# Editing a minibinder against a Bacillus DUF5105 domain-containing protein

Target, a DUF5105 domain-containing protein from Bacillus: MSKLTGEDGKQFNEAMAEKVRKAVLYNYEGVSSITEESVDNYFKNFKEAIRQKVKFETNVVYIDGEGKTAGVEIKSKPILISSLRTKVEDEQKRILSENPSISNPKLIKQLHDYSSSILLEAEISSTEESVRVDMYNKGDDKWHINGEDITKLPRILYKP

Starting binder: RRVRLIYRSFESLEELERFMREKKREFIRRRGFPPDDPEGLRRANQNHALLPLPIYGDDKVYAIYLEIED

A model of the two together, with the target as the first chain:
Amino acid sequence: MSKLTGEDGKQFNEAMAEKVRKAVLYNYEGVSSITEESVDNYFKNFKEAIRQKVKFETNVVYIDGEGKTAGVEIKSKPILISSLRTKVEDEQKRILSENPSISNPKLIKQLHDYSSSILLEAEISSTEESVRVDMYNKGDDKWHINGEDITKLPRILYKP
Amino acid sequence: RRVRLIYRSFESLEELERFMREKKREFIRRRGFPPDDPEGLRRANQNHALLPLPIYGDDKVYAIYLEIED
């Protein structure tokens, strides 16, 4: 059975990544200090945080279709994004204390870059989250998550 | 100036986008710009920001929205 290790970073938010990226870029339209590269780097850093911090446990619940389909329960302790809240608030206060006349675009860029830089410092939940996904084998020695179930994965990867 | 961080969940990306549009429209109106004015939007984008968060399954989206009051 294919583990999520080789696919989880790729499958994470791929279906939603472009939509989220567009929403973020719309918010920064006209702010020259934030670029598509800045936003892409944030998502890259988040995928890396998941790779390093999230450990998956899988349990096959059923096998059907002459061994070509399976129901799999996936469990993990997700990253707690809210655990970074105090750090972001403290950094905002530090920036304004040291540079009270900083422009809003520069403040926004610094906080965005800071938030990206501290993703590996996020705590993980003490409570496991679980999702069930249907998987299938295309005959390539790998199991693939059903496309409709990919959107369930974020629930076990991160929480607010 | 005052910086406000709003931590909120949304039932969909569309709801998050609507929330951001409404915040910026109110800013634009309050500052006396015409609706959809490019300069008004540029100004609004300097006072509002989304700190990106990953998409959460079952169509929920969690976000940190930054709001700056001059």
């Amino acid at each position: 059975m294919s583990k999520l290790t080789g696919e989880d970073g790729k499958q994470f938010n791929e279906a939603m990544a472009e939509k989220v990226r567009k929403a973020v870029l719309y918010n920064y339209e006209g702010v020259s200090s934030i670029t598509e590269e800045s936003v892409d780097n944030y998502f890259k850093n988040f995928k890396e945080a998941i790779r390093q911090k999230v450990k998956f446990e899988t349990n096959v619940v059923y096998i059907d279709g002459e061994g070509k389909t399976a129901g799999v329960e996936i469990k993990s302790k997700p990253i707690l994004i809210s655990s970074l809240r105090t750090k972001v608030e403290d950094e905002q206060k530090r920036i304004l204390s040291e540079n009270p006349s900083i422009s809003n675009p520069k403040l926004i860029k610094q906080l965005h870059d800071y938030s990206s830089s501290i993703l590996l410092e996020a705590e993980i939940s003490s409570t496991e989250e679980s999702v069930r996904v249907d998987m299938y084998n295309k005959g390539d020695d790998k199991w693939h998550i059903n496309g409709e179930d990919i959107t369930k994965l974020p629930r076990i990867l991160y929480k607010p | 100036r005052r910086v406000r961080l709003i931590y909120r969940s949304f039932e969909s990306l569309e709801e998050l986008e609507r929330f951001m549009r409404e915040k910026k429209r109110e800013f634009i109106r309050r500052r006396g710009f015409p609706p959809d004015d490019p300069e008004g939007l540029r100004r609004a984008n300097q006072n509002h920001a989304l700190l990106p968060l990953p998409i959460y399954g079952d169509d929920k989206v969690y976000a940190i929205y930054l709001e700056i009051e001059d």

All structures and binding outcomes here are predictions, with no affinity measurements behind them.

## Variant 1

Problem: I'm planning to introduce K24F, N45L and P54G into the binder. What happens to binding?

Solution: Predicted binding drops sharply, and no reliable pose emerges. Binder K24 and N45 originally hydrogen-bond to target N27 and the E29 backbone, which their nonpolar replacements' side chains cannot do. Glycine also removes the ring lying against target F46 and Y158. Any of these losses could matter. The starting design remains the parent, our best design so far.

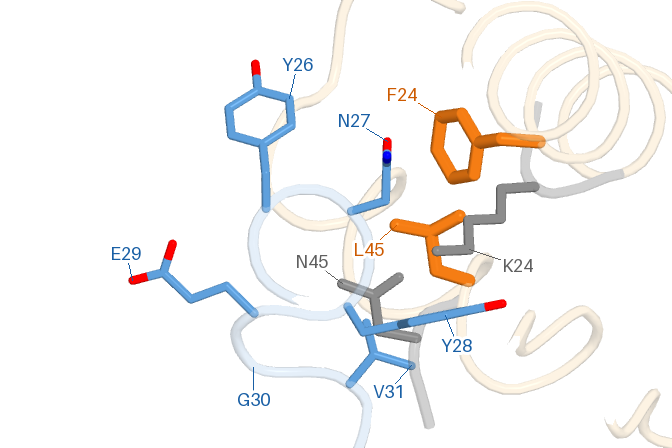
Binder N45L and K24F near target N27 and E29, with old side chains gray, new ones orange and target residues blue. These views use one predicted model apiece and draw its polar contacts as dashes; only those that persist from model to model count as bonds in the text.

## Variant 2

Problem: If we make Y7T, L53M and G57Y, do we lose affinity?

Solution: No, we gain predicted affinity. Binder G57 only grazes the target, whereas tyrosine lies against target P154, R155, Y158, K159 and P160, plausibly covering unused surface. Binder T7 hydrogen-bonds to target R85, and position 53 trades target I81 for Y42. The edits share the credit, and this variant becomes the parent.

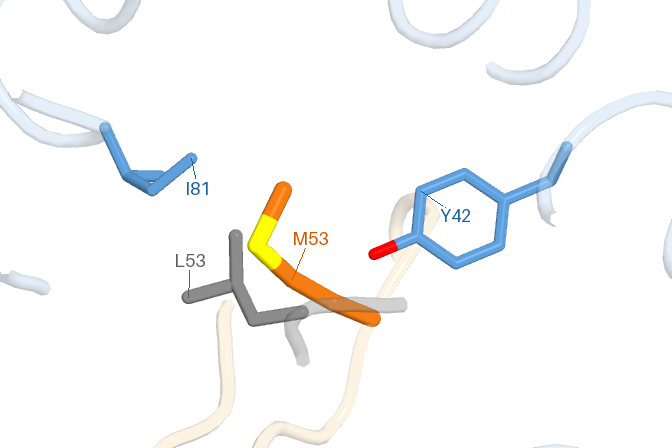
Binder L53M with target Y42 and I81.

## Variant 3

Problem: Do R1H, Q46N and D58N hurt or help binding?

Solution: They hurt badly in the prediction. Binder R1 hydrogen-bonds to target N104 and the backbone of P100 and I102, but the shorter histidine just rests against target L96. Binder N58 reduces a salt bridge with target R155 to a hydrogen bond, while position 46 still meets target P105. Weaker polar anchoring is the likely cost. The parent stays.

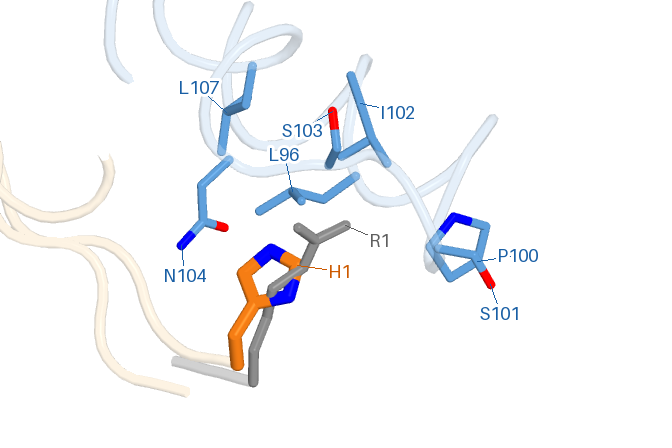
Binder R1H with target L96, P100, I102 and N104.

## Variant 4

Problem: Suppose I introduce M20L, Q46R and N47D. What happens to binding?

Solution: Computed binding decreases greatly. Locally, little looks amiss: binder L20 reaches target N27, R46 keeps target P105, and D47 still hydrogen-bonds to target N104. However, the pose shifts, and binder R1 gives up target P100 and its own I102 contacts while forming a salt bridge with target E89. That rearrangement may explain the loss. We keep the parent.

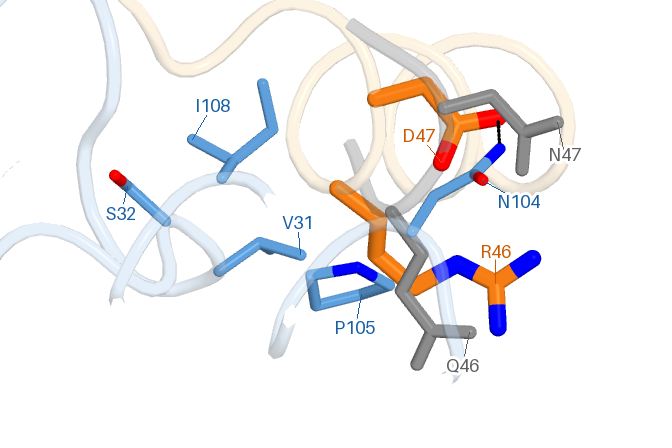
Binder Q46R and N47D near target N104 and P105.

## Variant 5

Problem: If we make E17Y, L66H and I68T, does affinity suffer?

Solution: Yes, predicted affinity falls steeply, with no dependable placement of the binder. In the parent, binder E17 has no lasting target contact, L66 brushes target I108, and I68 sits against target N104 and I108. More polar side chains may suit that greasy isoleucine poorly, though the tyrosine could also contribute. The edits are dropped.

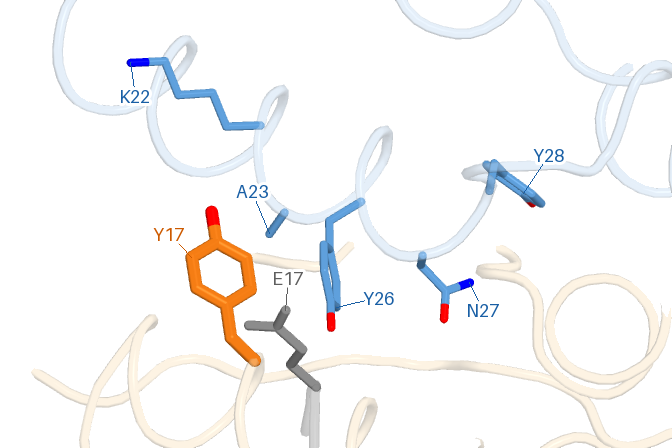
Binder E17Y near target A23, Y26 and N27.

## Variant 6

Problem: Say whether I6Y and E17L hurt or help binding.

Solution: Neither, as modelled binding is about the same. Binder position 6 only skims target R85 with either side chain. Binder L17 newly meets target A23 and N27, but that added contact brings no evident overall gain. The parent is unchanged.

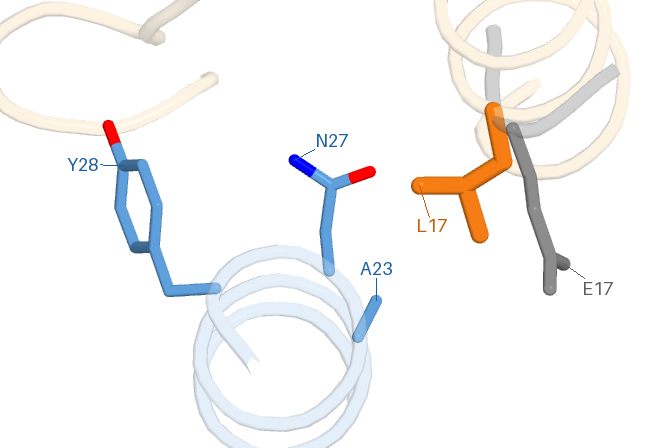
Binder E17L with target A23 and N27.

## Variant 7

Problem: I'm planning to introduce Q46V, Y57F and I68F. What happens to binding?

Solution: Binding is predicted to decrease a great deal. Without the hydroxyl, binder F57 loses target Y158 and K159. Binder V46 adds target V31 and N104, and F68 adds target L107, but hydrogen bonds from binder R1, L5 and N47 to target P100, R85 and N104 disappear. The new nonpolar contacts apparently cannot compensate. The parent stands.

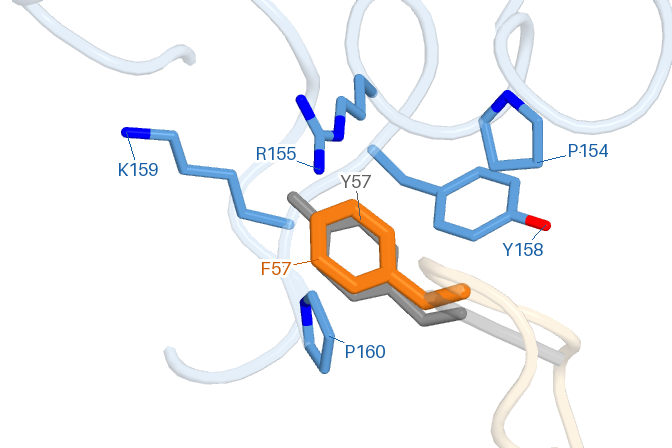
Binder Y57F with target P154, R155, Y158, K159 and P160.

## Variant 8

Problem: If we make L13D, D58K and Y62V, do we lose affinity?

Solution: Yes, computed affinity falls heavily. Binder L13 covers target A23, a small nonpolar spot that aspartate abandons. D58K replaces the salt bridge to target R155 with a like charge that hardly reaches it. Binder V62 still meets target P160, so the charge edits are the likelier causes. None is kept.

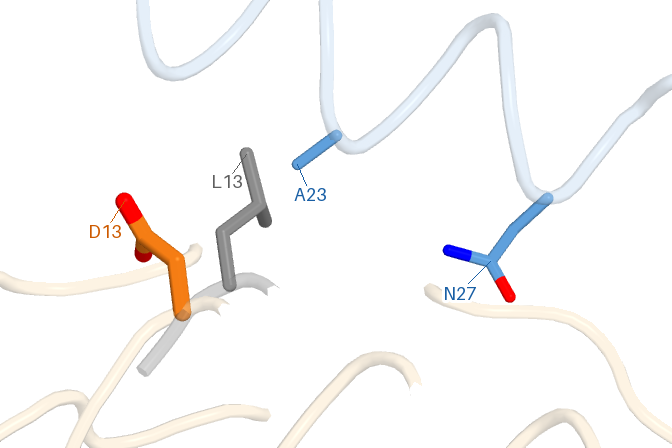
Binder L13D near target A23 and N27.

## Variant 9

Problem: Do R1G, L16F and D58E help or hurt?

Solution: They hurt predicted binding severely, leaving the pose uncertain. Glycine removes the binder arginine that bonds to target P100, I102 and N104. Binder E58 preserves the charge that pairs with target R155 but lengthens its reach, and binder L16 has no stable target contact to lose. The missing arginine is a plausible cause, though not isolated. The parent stays.

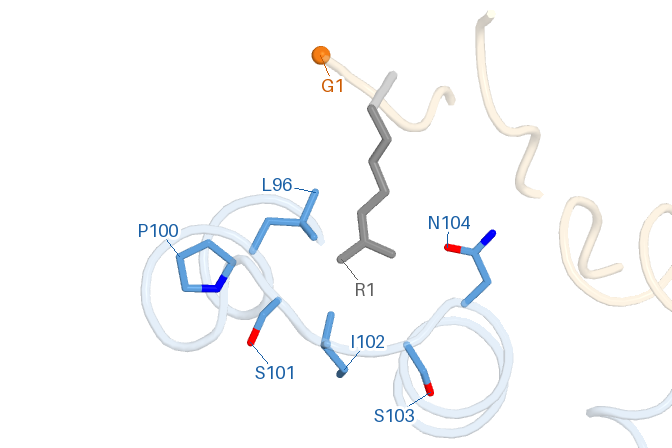
Binder R1G near target P100, I102 and N104, with the variant laid onto the parent's pose.

## Variant 10

Problem: Suppose I introduce N45I and Y62F. What happens to binding?

Solution: Modelled binding decreases sharply, and no convincing pose remains. In the parent, binder N45 lies against target V31 and Y62 against target P160. Both replacements could seemingly serve those nonpolar partners, so the contacts do not explain the result. We discard both edits.

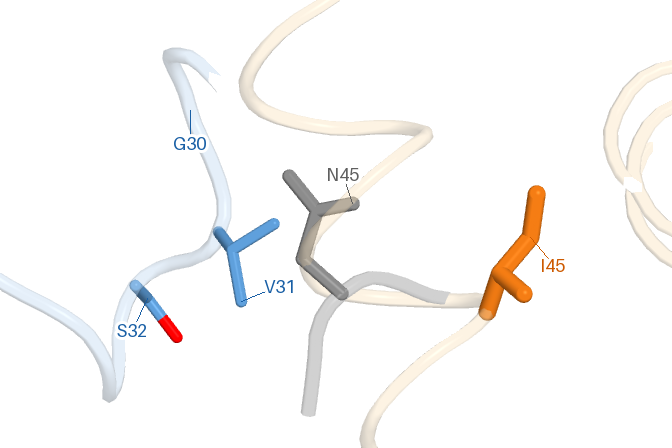
Binder N45I near target G30, V31 and S32, with the variant overlaid on the parent's pose.

## Variant 11

Problem: If we make L5N, N47D and D58S, do we give up affinity?

Solution: Yes, predicted affinity plunges, and the binder cannot be placed reliably. Asparagine is probably a poor substitute for binder L5 against target V88 and E89. Serine cannot maintain the salt bridge to target R155, and N47D puts a charge on a hydrogen-bond partner of target N104. The parent carries on.

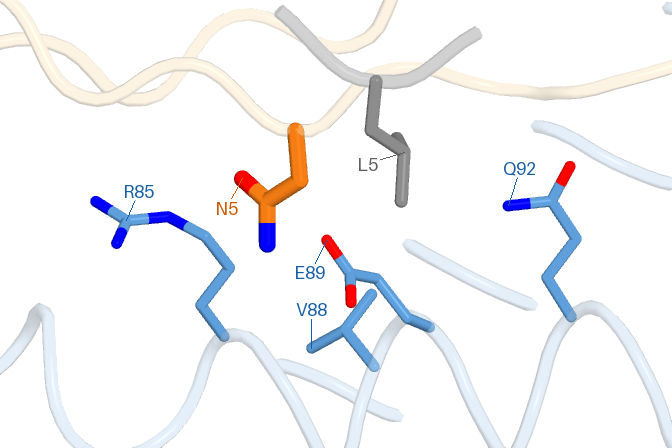
Binder L5N near target R85, V88 and E89.

## Variant 12

Problem: Say whether E17M, H48Y and I55Y hurt or help binding.

Solution: They help, according to the prediction. Binder Y55 keeps target Y158 and P160 and extends to target I81, so its ring appears to cover more hydrophobic surface. Binder M17 gains target A23, while Y48 only brushes target N27. Since L17 reached A23 without evident benefit, position 55 is a tempting but unproven explanation. This variant becomes the parent.

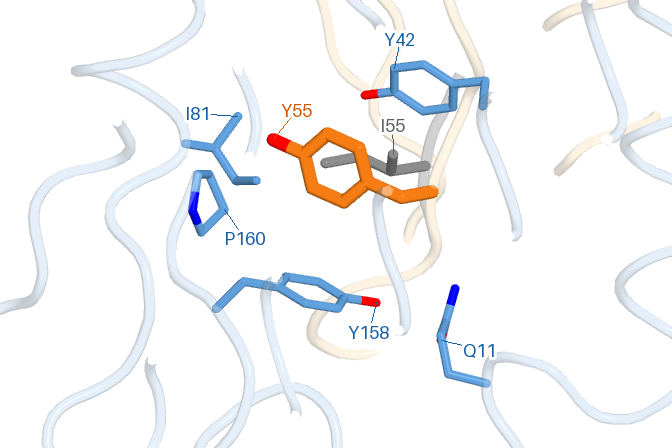
Binder I55Y with target I81, Y158 and P160.

## Variant 13

Problem: I'm planning to introduce R21E, Q46E and Y56I. What happens to binding?

Solution: Predicted binding stays roughly put. Binder I56 retains both the contact with target M16 and the backbone hydrogen bond to target Y158, suggesting that a ring is optional here. Binder E21 gains a hydrogen bond to target Y26, while E46 loses a backbone bond to target N104, so these may offset each other. We keep the parent.

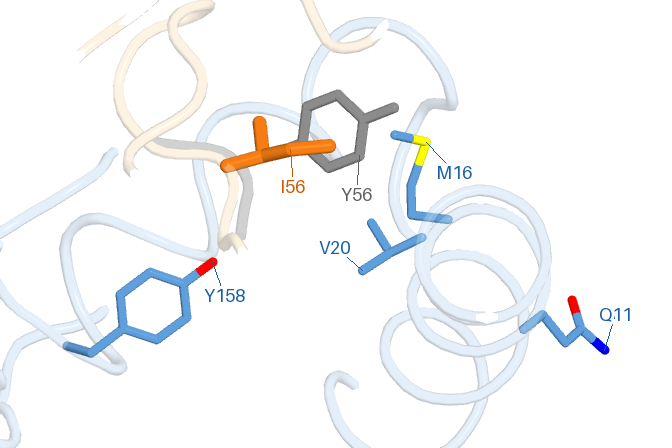
Binder Y56I with target M16, V20 and Y158.

## Variant 14

Problem: If we make L5F, L50K and Y57N, do we lose affinity?

Solution: Yes, expected affinity falls a long way, with no trustworthy pose. Lysine brings a charge to where binder L50 nestles against target V24 and N27. Asparagine is probably too small to replace binder Y57 across target P154, R155 and Y158 through P160, and binder F5 may crowd target V88. The parent remains.

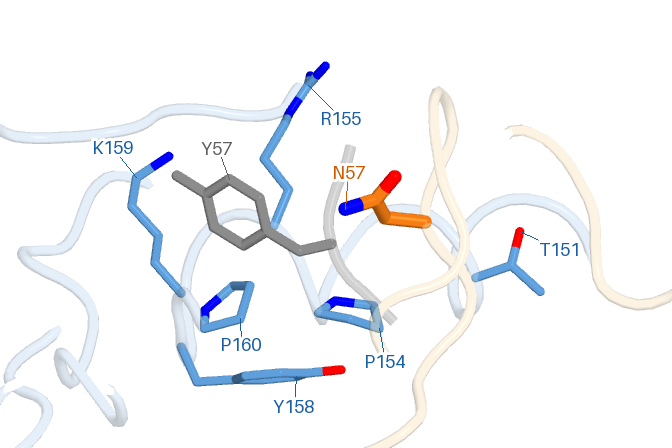
Binder Y57N near target P154, R155, Y158, K159 and P160.

## Variant 15

Problem: Do P54V and I64L hurt or help?

Solution: They help computed binding. Binder V54 keeps target V20 but lets go of V24, and L64 meets target R85 as isoleucine did. Meanwhile, binder M53 moves from target V39, Y42 and F43 to I81 and L84, and P52 gains target H112. Valine favors strands, unlike proline or the glycine tried earlier, and may let this loop settle better, though neither edit is tested alone. This variant becomes the parent.

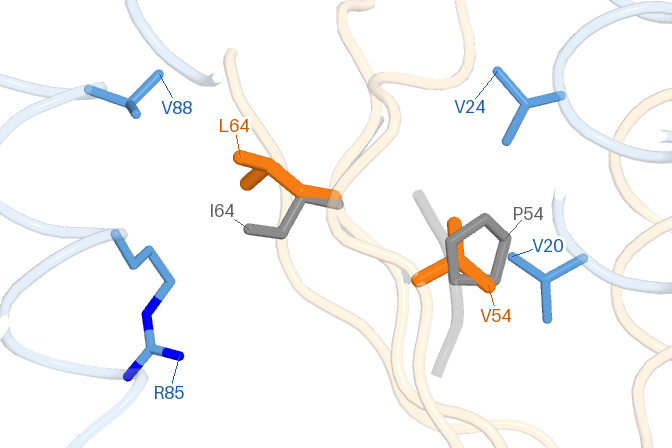
Binder P54V and I64L with target V20, V24, R85 and V88.

## Variant 16

Problem: Suppose I introduce V3I, L51V and Y57L. What happens to binding?

Solution: Binding decreases in the model. Binder I3 loses target Q92, and the shorter V51 no longer reaches target L111. Binder L57 gives up target Y158 and K159, just as F57 did. Reduced coverage at these sites probably accounts for the decline. The parent stays.

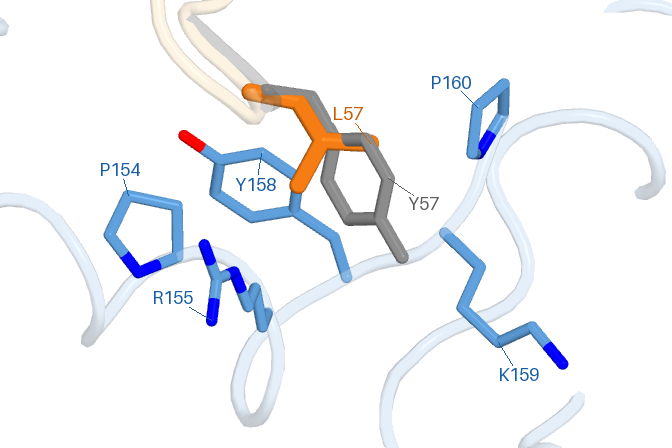
Binder Y57L with target P154, R155, Y158, K159 and P160.

## What the predictions favor

Variant 15 is the best design overall, with a confidently modelled interface and far better predicted binding than the start. It carries Y7T, E17M, H48Y, L53M, P54V, I55Y, G57Y and I64L.

Final binder: RRVRLITRSFESLEELMRFMREKKREFIRRRGFPPDDPEGLRRANQNYALLPMVYYYDDKVYALYLEIED

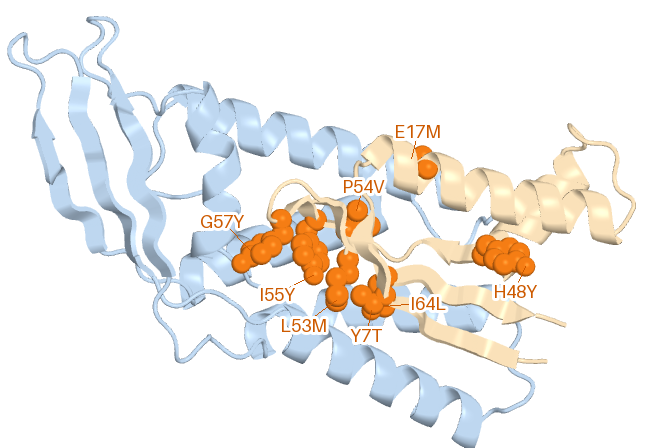
The final complex, with the target pale blue, the binder pale orange and side chains that differ from the start as orange spheres.

Because every variant combines edits, preferences at single positions remain inferences. The predictions favor a binder strand that pairs with target Y158 through the backbone at position 56, where tyrosine or isoleucine serves. On either side, they favor tyrosines: Y55 reaching target I81, and Y57 spread over target P154, R155 and Y158 through P160.

Nonpolar binder side chains carry much of the remaining interface. L5 meets target V88, L13 meets A23, L50 meets V24, and L51 and L66 meet L111. Binder M53 lies against target I81 and L84, and V54 against target V20. Polar anchors complete the fit, with binder R1 at the target's P100 to I102 loop and N104, K24 at target N27, N45 at the target E29 backbone, and D58 at target R155.

The predictions argue against replacing binder R1, N45, Y57 or D58, since every variant that does so fares worse, even with conservative edits. They also discourage polar or charged side chains at the hydrophobic contacts, and glycine at binder position 54. Added contact alone does not guarantee better predicted binding, especially when existing hydrogen bonds are lost.